Student: The target is a bacterial protein containing a putative restriction endonuclease domain, and its site spans a helix, strands and neighbouring loops.

Target sequence: MGAAEKMDEKYTYQDYLNWSIDERWELIEGLPYNMSPAPSRKHQGILKKLSFSFESFLQNKPCQMYFAPLDVRFSEDTVVQPDIIVVCDESQLNDRGCLGAPDLVIEIISPATAIRDTKIKLDLYEKYGVREYWIVYPEEKIVMVFKLNEKKEYGKPETYSKEDKIQSFILPEMEIDLKGVFKLI

Starting minibinder, 94 residues: MSEEAKELIEELGEQVKEVVKRILKEGKNIDEKKVDKFADEFAKDIKDEKDYDKALDLLEALAKDVEDDKELVANIIKIAVNLIYFFKVKMRNQ

How do they meet?

Tutor: Mainly through the binder's fourth and fifth helices, which cover a hydrophobic patch bordered by charges. The structures and outcomes we discuss are all predictions, with no measurements behind them.

Student: Taking the starting binder as the current lead, what about mutating Ala74 to Leu and Lys88 to Glu?

Tutor: That mutant is much less likely to bind, by the model, and has no reliable pose. Ala74 originally sits against target Glu140 and Ile142, while Lys88 forms salt bridges with target Asp123 and Glu126. Glutamate probably repels those acids, and leucine may crowd its neighbours.

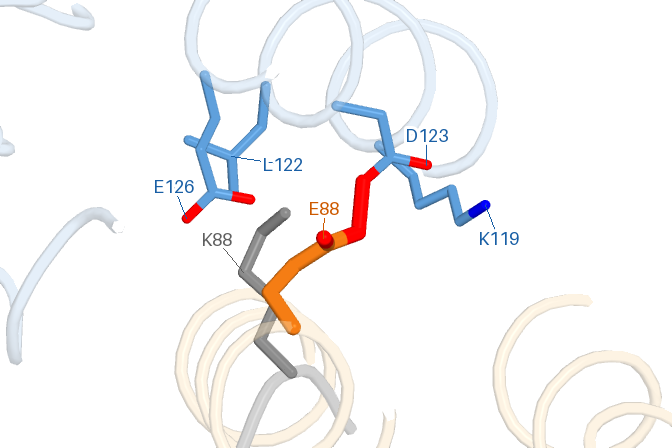
Lys88 to Glu near target Asp123 and Glu126, with the old side chain gray, the new one orange and target residues blue. Throughout, dashed lines are the polar contacts of just the one model drawn; the description keeps to bonds found in a majority of the models.

Student: And Lys70 to Tyr with Tyr85 to His?

Tutor: Binding becomes far less likely, and the model cannot place the binder confidently. In the current lead, Lys70 touches target Glu139, while Tyr85 lies against target Phe146 and the Gly155 to Pro157 loop, hydrogen bonding to the Lys156 backbone. The smaller histidine may fill that space poorly, though either mutation could be responsible.

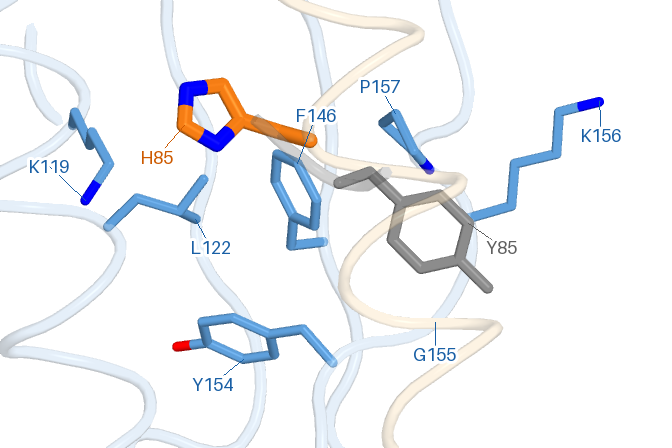
Tyr85 to His, overlaid on the earlier pose, beside target Phe146 and Lys156.

Student: What about Ile77 to Thr and Lys88 to Arg?

Tutor: The model makes this one less likely to bind. Arginine keeps both salt bridges, but where Ile77 touches target Ala112, Tyr137 and Glu140, threonine reaches only Tyr137. Reduced packing is a plausible cause.

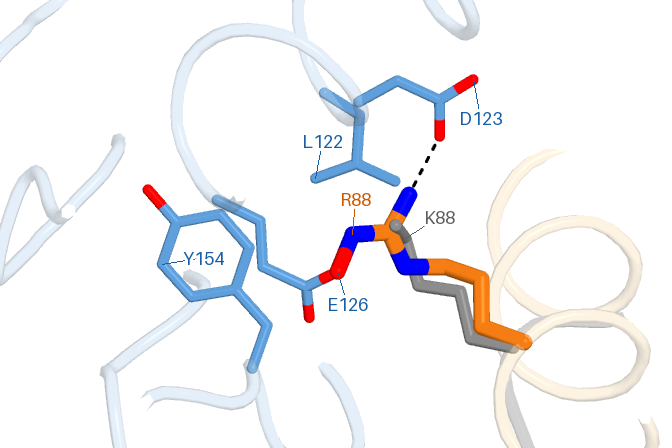
Lys88 to Arg beside target Leu122, Asp123 and Glu126.

Student: How do Ile77 to Leu and Ile84 to Val fare?

Tutor: The predicted chance of binding falls. Leu77 keeps its partners and adds target Ile115, and Val84 still meets target Lys119 and Leu122, so the contacts don't explain the decline.

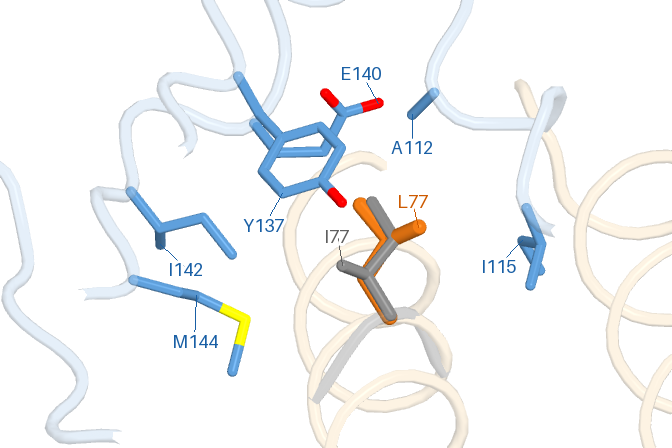
Ile77 to Leu among target Ala112, Ile115, Tyr137 and Glu140.

Student: Suppose we change Asp53 to Tyr and Lys70 to His?

Tutor: The mutant is predicted to be much less likely to bind, with no dependable pose. Asp53 originally holds target Arg116 through a salt bridge and a backbone hydrogen bond. Removing its charge may cost this design an anchor, although the mutation beside target Glu139 could also contribute.

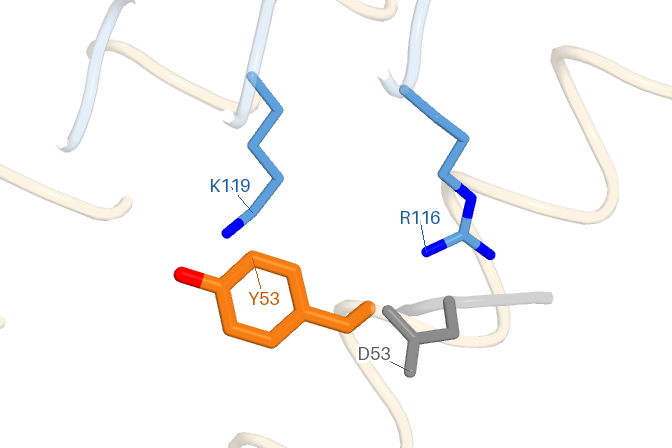
Asp53 to Tyr, overlaid on the earlier pose, near target Arg116 and Lys119.

Student: What happens with Tyr52 to Leu and Val73 to Arg?

Tutor: This mutant is more likely to bind, by the model, and becomes the current lead. Tyr52 has no consistent target contact, whereas leucine rests against target Lys119. Arg73 keeps valine's contact with target Glu140 and adds a salt bridge. Binder Glu49 also pairs with target Lys119, though near the like-charged Asp123. Both packing and charge pairing may help.

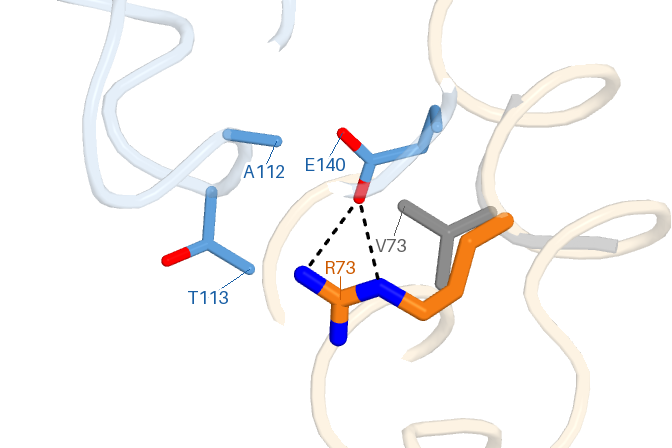
Val73 to Arg near target Ala112, Thr113 and Glu140.

Student: From there, Arg73 to Ile and Tyr85 to Leu?

Tutor: Binding is predicted to be less likely. Ile73 loses the bridge to target Glu140, while Leu85 only grazes target Phe146 and the loop, without tyrosine's hydrogen bond. Hydrophobic character alone seems insufficient for this pair of positions.

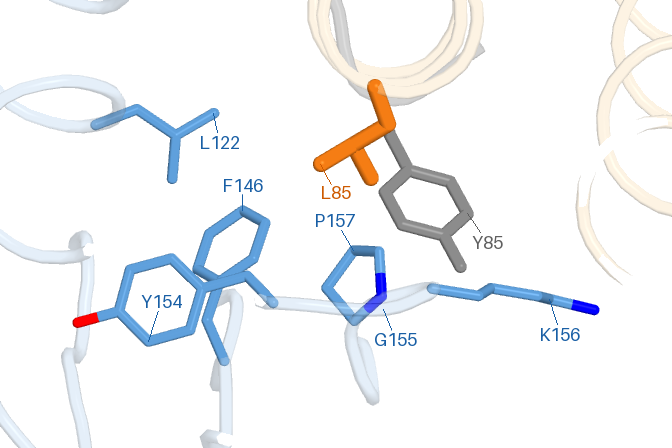
Tyr85 to Leu beside target Phe146 and the Tyr154 to Pro157 loop.

Student: And Ile46 to Ala with Arg92 to Lys?

Tutor: The model rates it less likely to bind. Lysine preserves the bridges to target Glu126 and Glu153 but lacks arginine's hydrogen bond to the target Tyr154 backbone. Binder position 46, in a loop, has no lasting target contact either way, so any effect there is probably indirect.

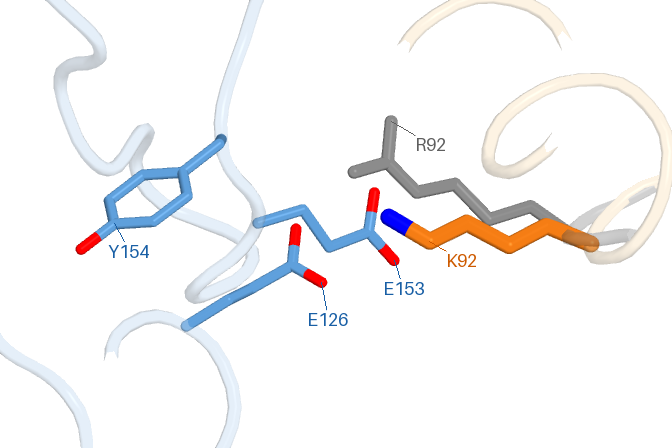
Arg92 to Lys beside target Glu126, Glu153 and Tyr154.

Student: What do Asp53 to Tyr and Lys70 to His do in the current lead?

Tutor: They leave the predicted likelihood of binding about the same, and aren't kept. Tyr53 retains contact with target Arg116 and adds Lys119. His70 trades a salt bridge with target Glu139 for packing and a hydrogen bond to its backbone. This pair is very damaging in the starting design, so Leu52 and Arg73 may supply enough support to tolerate it.

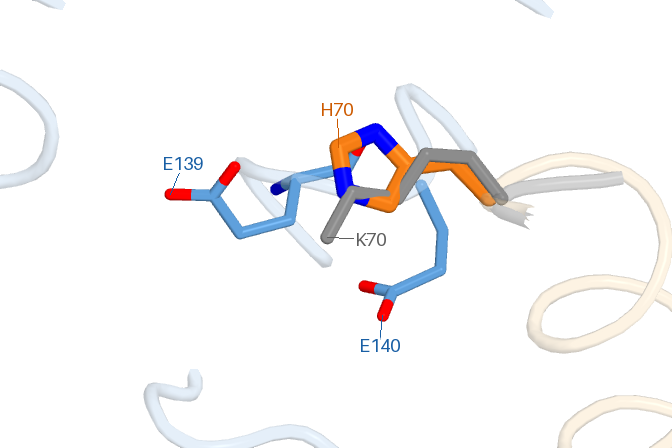
Lys70 to His near target Glu139 and Glu140.

Student: How about Arg73 to Trp and Ile84 to Arg?

Tutor: That makes binding far less likely in the model. Trp73 touches target Tyr137 and Glu140 but gives up the salt bridge. Arg84 gains bridges to target Asp123 and Glu126, yet puts a charge beside hydrophobic Leu122, which may be costly. Binder Ala74 and Lys78 also lose target Ile142.

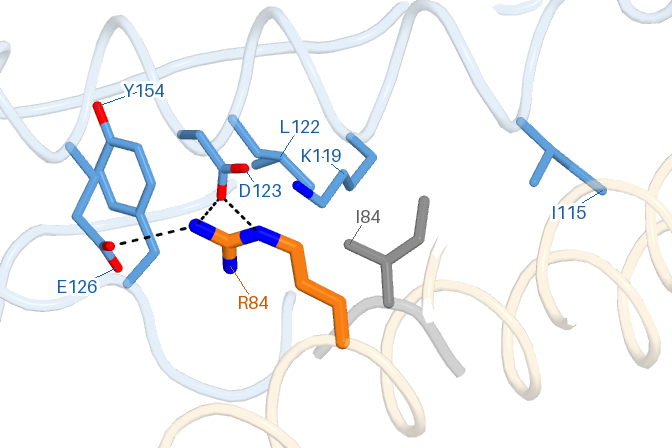
Ile84 to Arg among target Lys119, Leu122, Asp123 and Glu126.

Student: What of Val66 to Asn and Tyr85 to Trp?

Tutor: By the model, the mutant is less likely to bind. Trp85 keeps tyrosine's packing partners and hydrogen bonds to the target backbone at Tyr154 and Gly155 instead of Lys156, while binder Arg92 loses its bond to Tyr154. Neither residue at binder position 66 steadily contacts the target, but asparagine might destabilize the fourth helix.

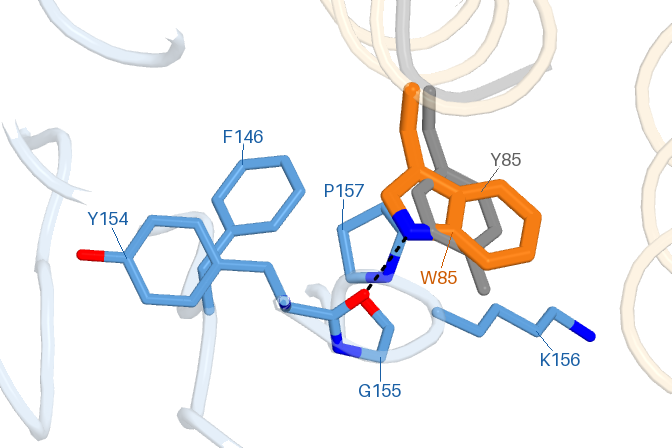
Tyr85 to Trp beside target Phe146, Tyr154 and Gly155.

Student: And Glu71 to Asn with Ile84 to Met?

Tutor: Predicted binding is about as likely as before, so the current lead stays. Methionine keeps target Lys119 and Leu122 and adds Ile115 and Thr118, suggesting room for another hydrophobic shape. Binder position 71 makes no regular target contact before or after.

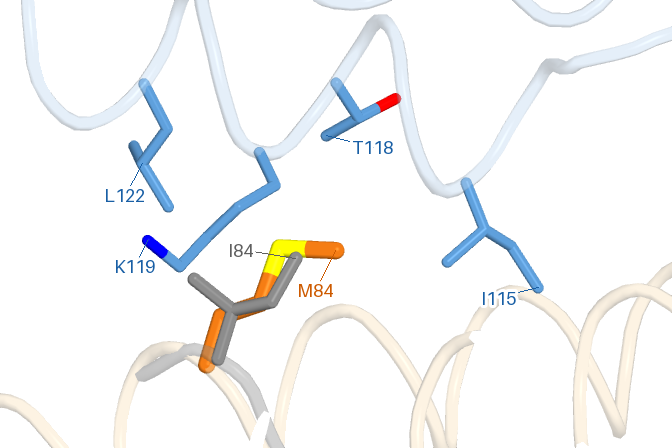
Ile84 to Met among target Ile115, Thr118, Lys119 and Leu122.

Student: What follows from Glu60 to Asp and Ile77 to Arg?

Tutor: The modelled chance of binding hardly changes, and this mutant isn't adopted. Asp60 stays against target Ile115, adding a hydrogen bond to its backbone and contact with Ala114. Arg77 retains target Tyr137 and Glu140 and forms a salt bridge with the latter. Its long carbon chain may stand in for isoleucine.

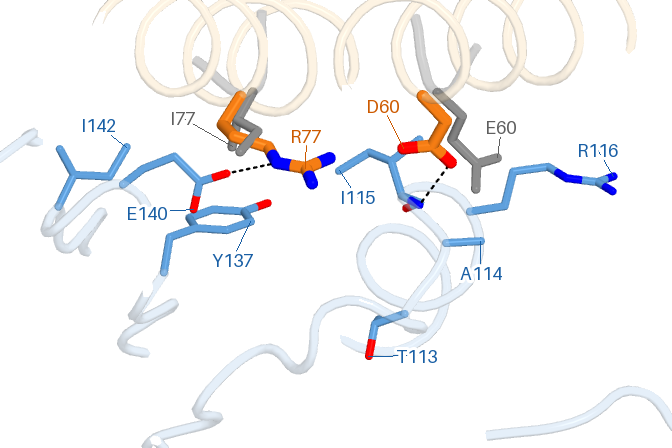
Ile77 to Arg and Glu60 to Asp near target Ala114, Ile115, Tyr137 and Glu140.

Student: How about Glu11 to Ser and Lys88 to His?

Tutor: The model finds it roughly as likely to bind, and the current lead stands. Ser11 loses the bridge to target Lys156, but binder Asp36 takes it over, perhaps compensating. His88 replaces lysine's bridges with a hydrogen bond to target Asp123.

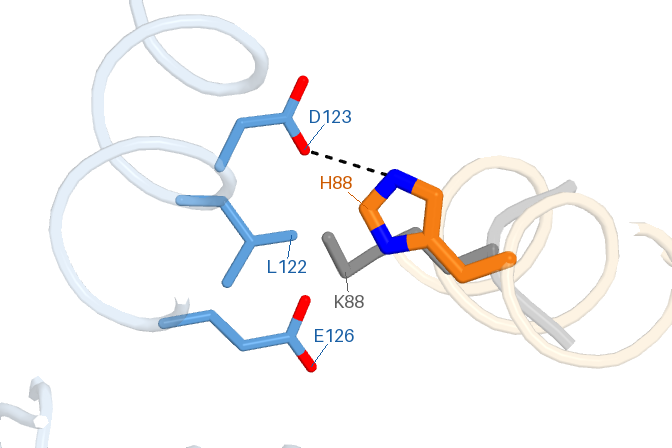
Lys88 to His beside target Leu122, Asp123 and Glu126.

Student: And Ala80 to Lys with Arg92 to Asn?

Tutor: The predicted likelihood of binding drops sharply. Ala80 nestles against target Ile115 and Arg92 pairs with target Glu126 and Glu153, but neither replacement holds a target contact. Lysine may be too large and polar for its spot, while asparagine is short and uncharged.

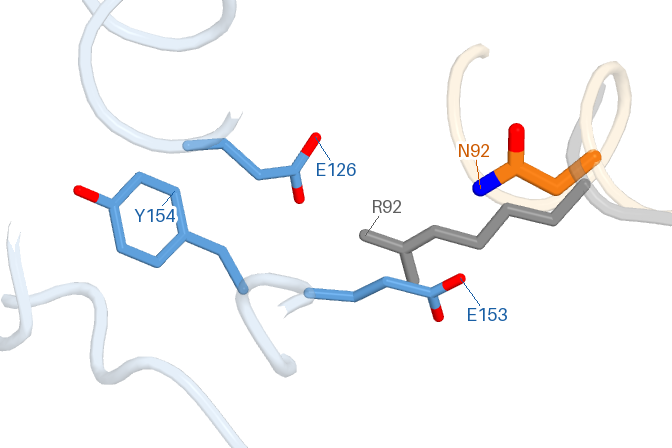
Arg92 to Asn near target Glu126, Glu153 and Tyr154.

Student: What about Glu60 to Asp with Tyr85 to Trp?

Tutor: The model judges this mutant more likely to bind, making it the current lead. Asp60 keeps contact with target Ile115. Trp85 covers target Phe146 and the loop, again exchanging the Lys156 backbone bond for bonds to Tyr154 and Gly155. Binder Asp36 and Asn82 engage target Lys156 in place of Glu11, and binder Asp53 pairs with target Lys119. Neither mutation brings a gain with its earlier partner, so those partners may mask a benefit, or these two may cooperate.

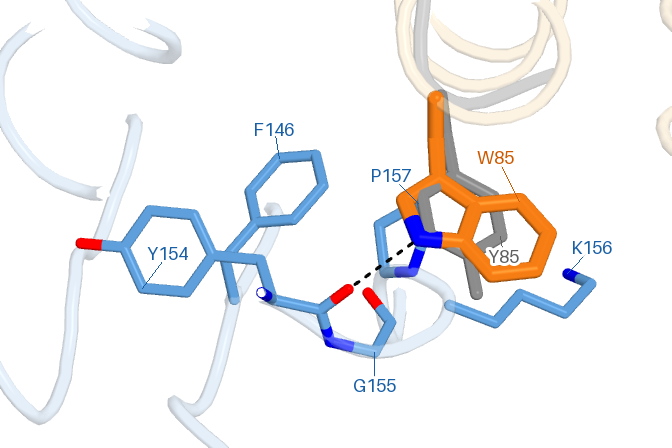
Tyr85 to Trp against target Phe146 and the Tyr154 to Pro157 loop.

Student: And Glu32 to Lys with Asp60 to Glu?

Tutor: Binding becomes less likely, by the model. Glu60 adds contact with target Thr113 and hydrogen bonds to the Ile115 and Arg116 backbone, but binder Asp53 loses its bridge to target Lys119, and binder Asn82 its bond to target Lys156. Lys32 loses glutamate's faint contact with target Thr159. The losses may outweigh the gains, though neither mutation can be singled out.

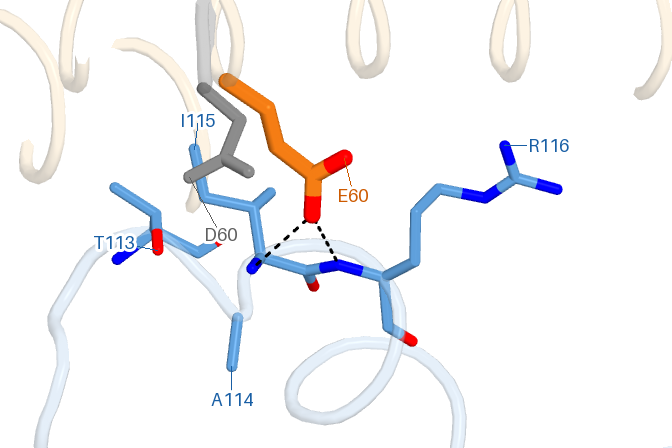
Asp60 to Glu near target Thr113, Ile115 and Arg116.

Student: Which design comes out best overall?

Tutor: The one carrying Tyr52 to Leu, Glu60 to Asp, Val73 to Arg and Tyr85 to Trp. It has a confidently modelled interface and is predicted to be far more likely to bind than the start.

Its sequence: MSEEAKELIEELGEQVKEVVKRILKEGKNIDEKKVDKFADEFAKDIKDEKDLDKALDLLDALAKDVEDDKELRANIIKIAVNLIWFFKVKMRNQ

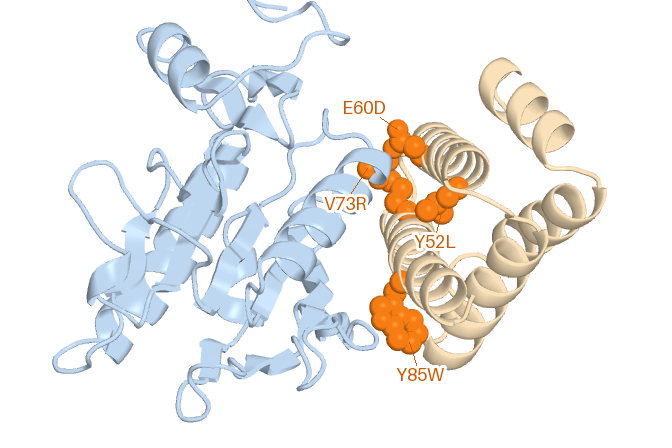
The final complex, with the target pale blue, the binder pale orange and side chains that differ from the start as orange spheres.

Student: So what does this target want from a binder?

Tutor: Since the mutations come in pairs, individual preferences are inferences. The predictions favor a hydrophobic face on the binder's fifth helix: small Ala80 against target Ile115, Val81 against target Met144 and Phe146, and isoleucine or methionine at 84 against target Leu122. Binder position 77 accepts isoleucine or arginine beside target Tyr137, and 85 suits a large aromatic that hydrogen bonds to the target's loop backbone.

Around that face, they favor complementary charges: binder Arg73 for target Glu140, and binder Lys88 and Arg92 for target Asp123, Glu126 and Glu153. On the fourth helix, Leu52 and Asp60 lie against target Lys119 and Ile115, while Asp53 and Asp57 pair with target Lys119 and Arg116.

They argue against an acid at binder position 88, positive charges at 80 or 84, and smaller side chains at 85 or 92. Extra contacts alone don't ensure a better prediction, and the same mutations can fare differently in a different design.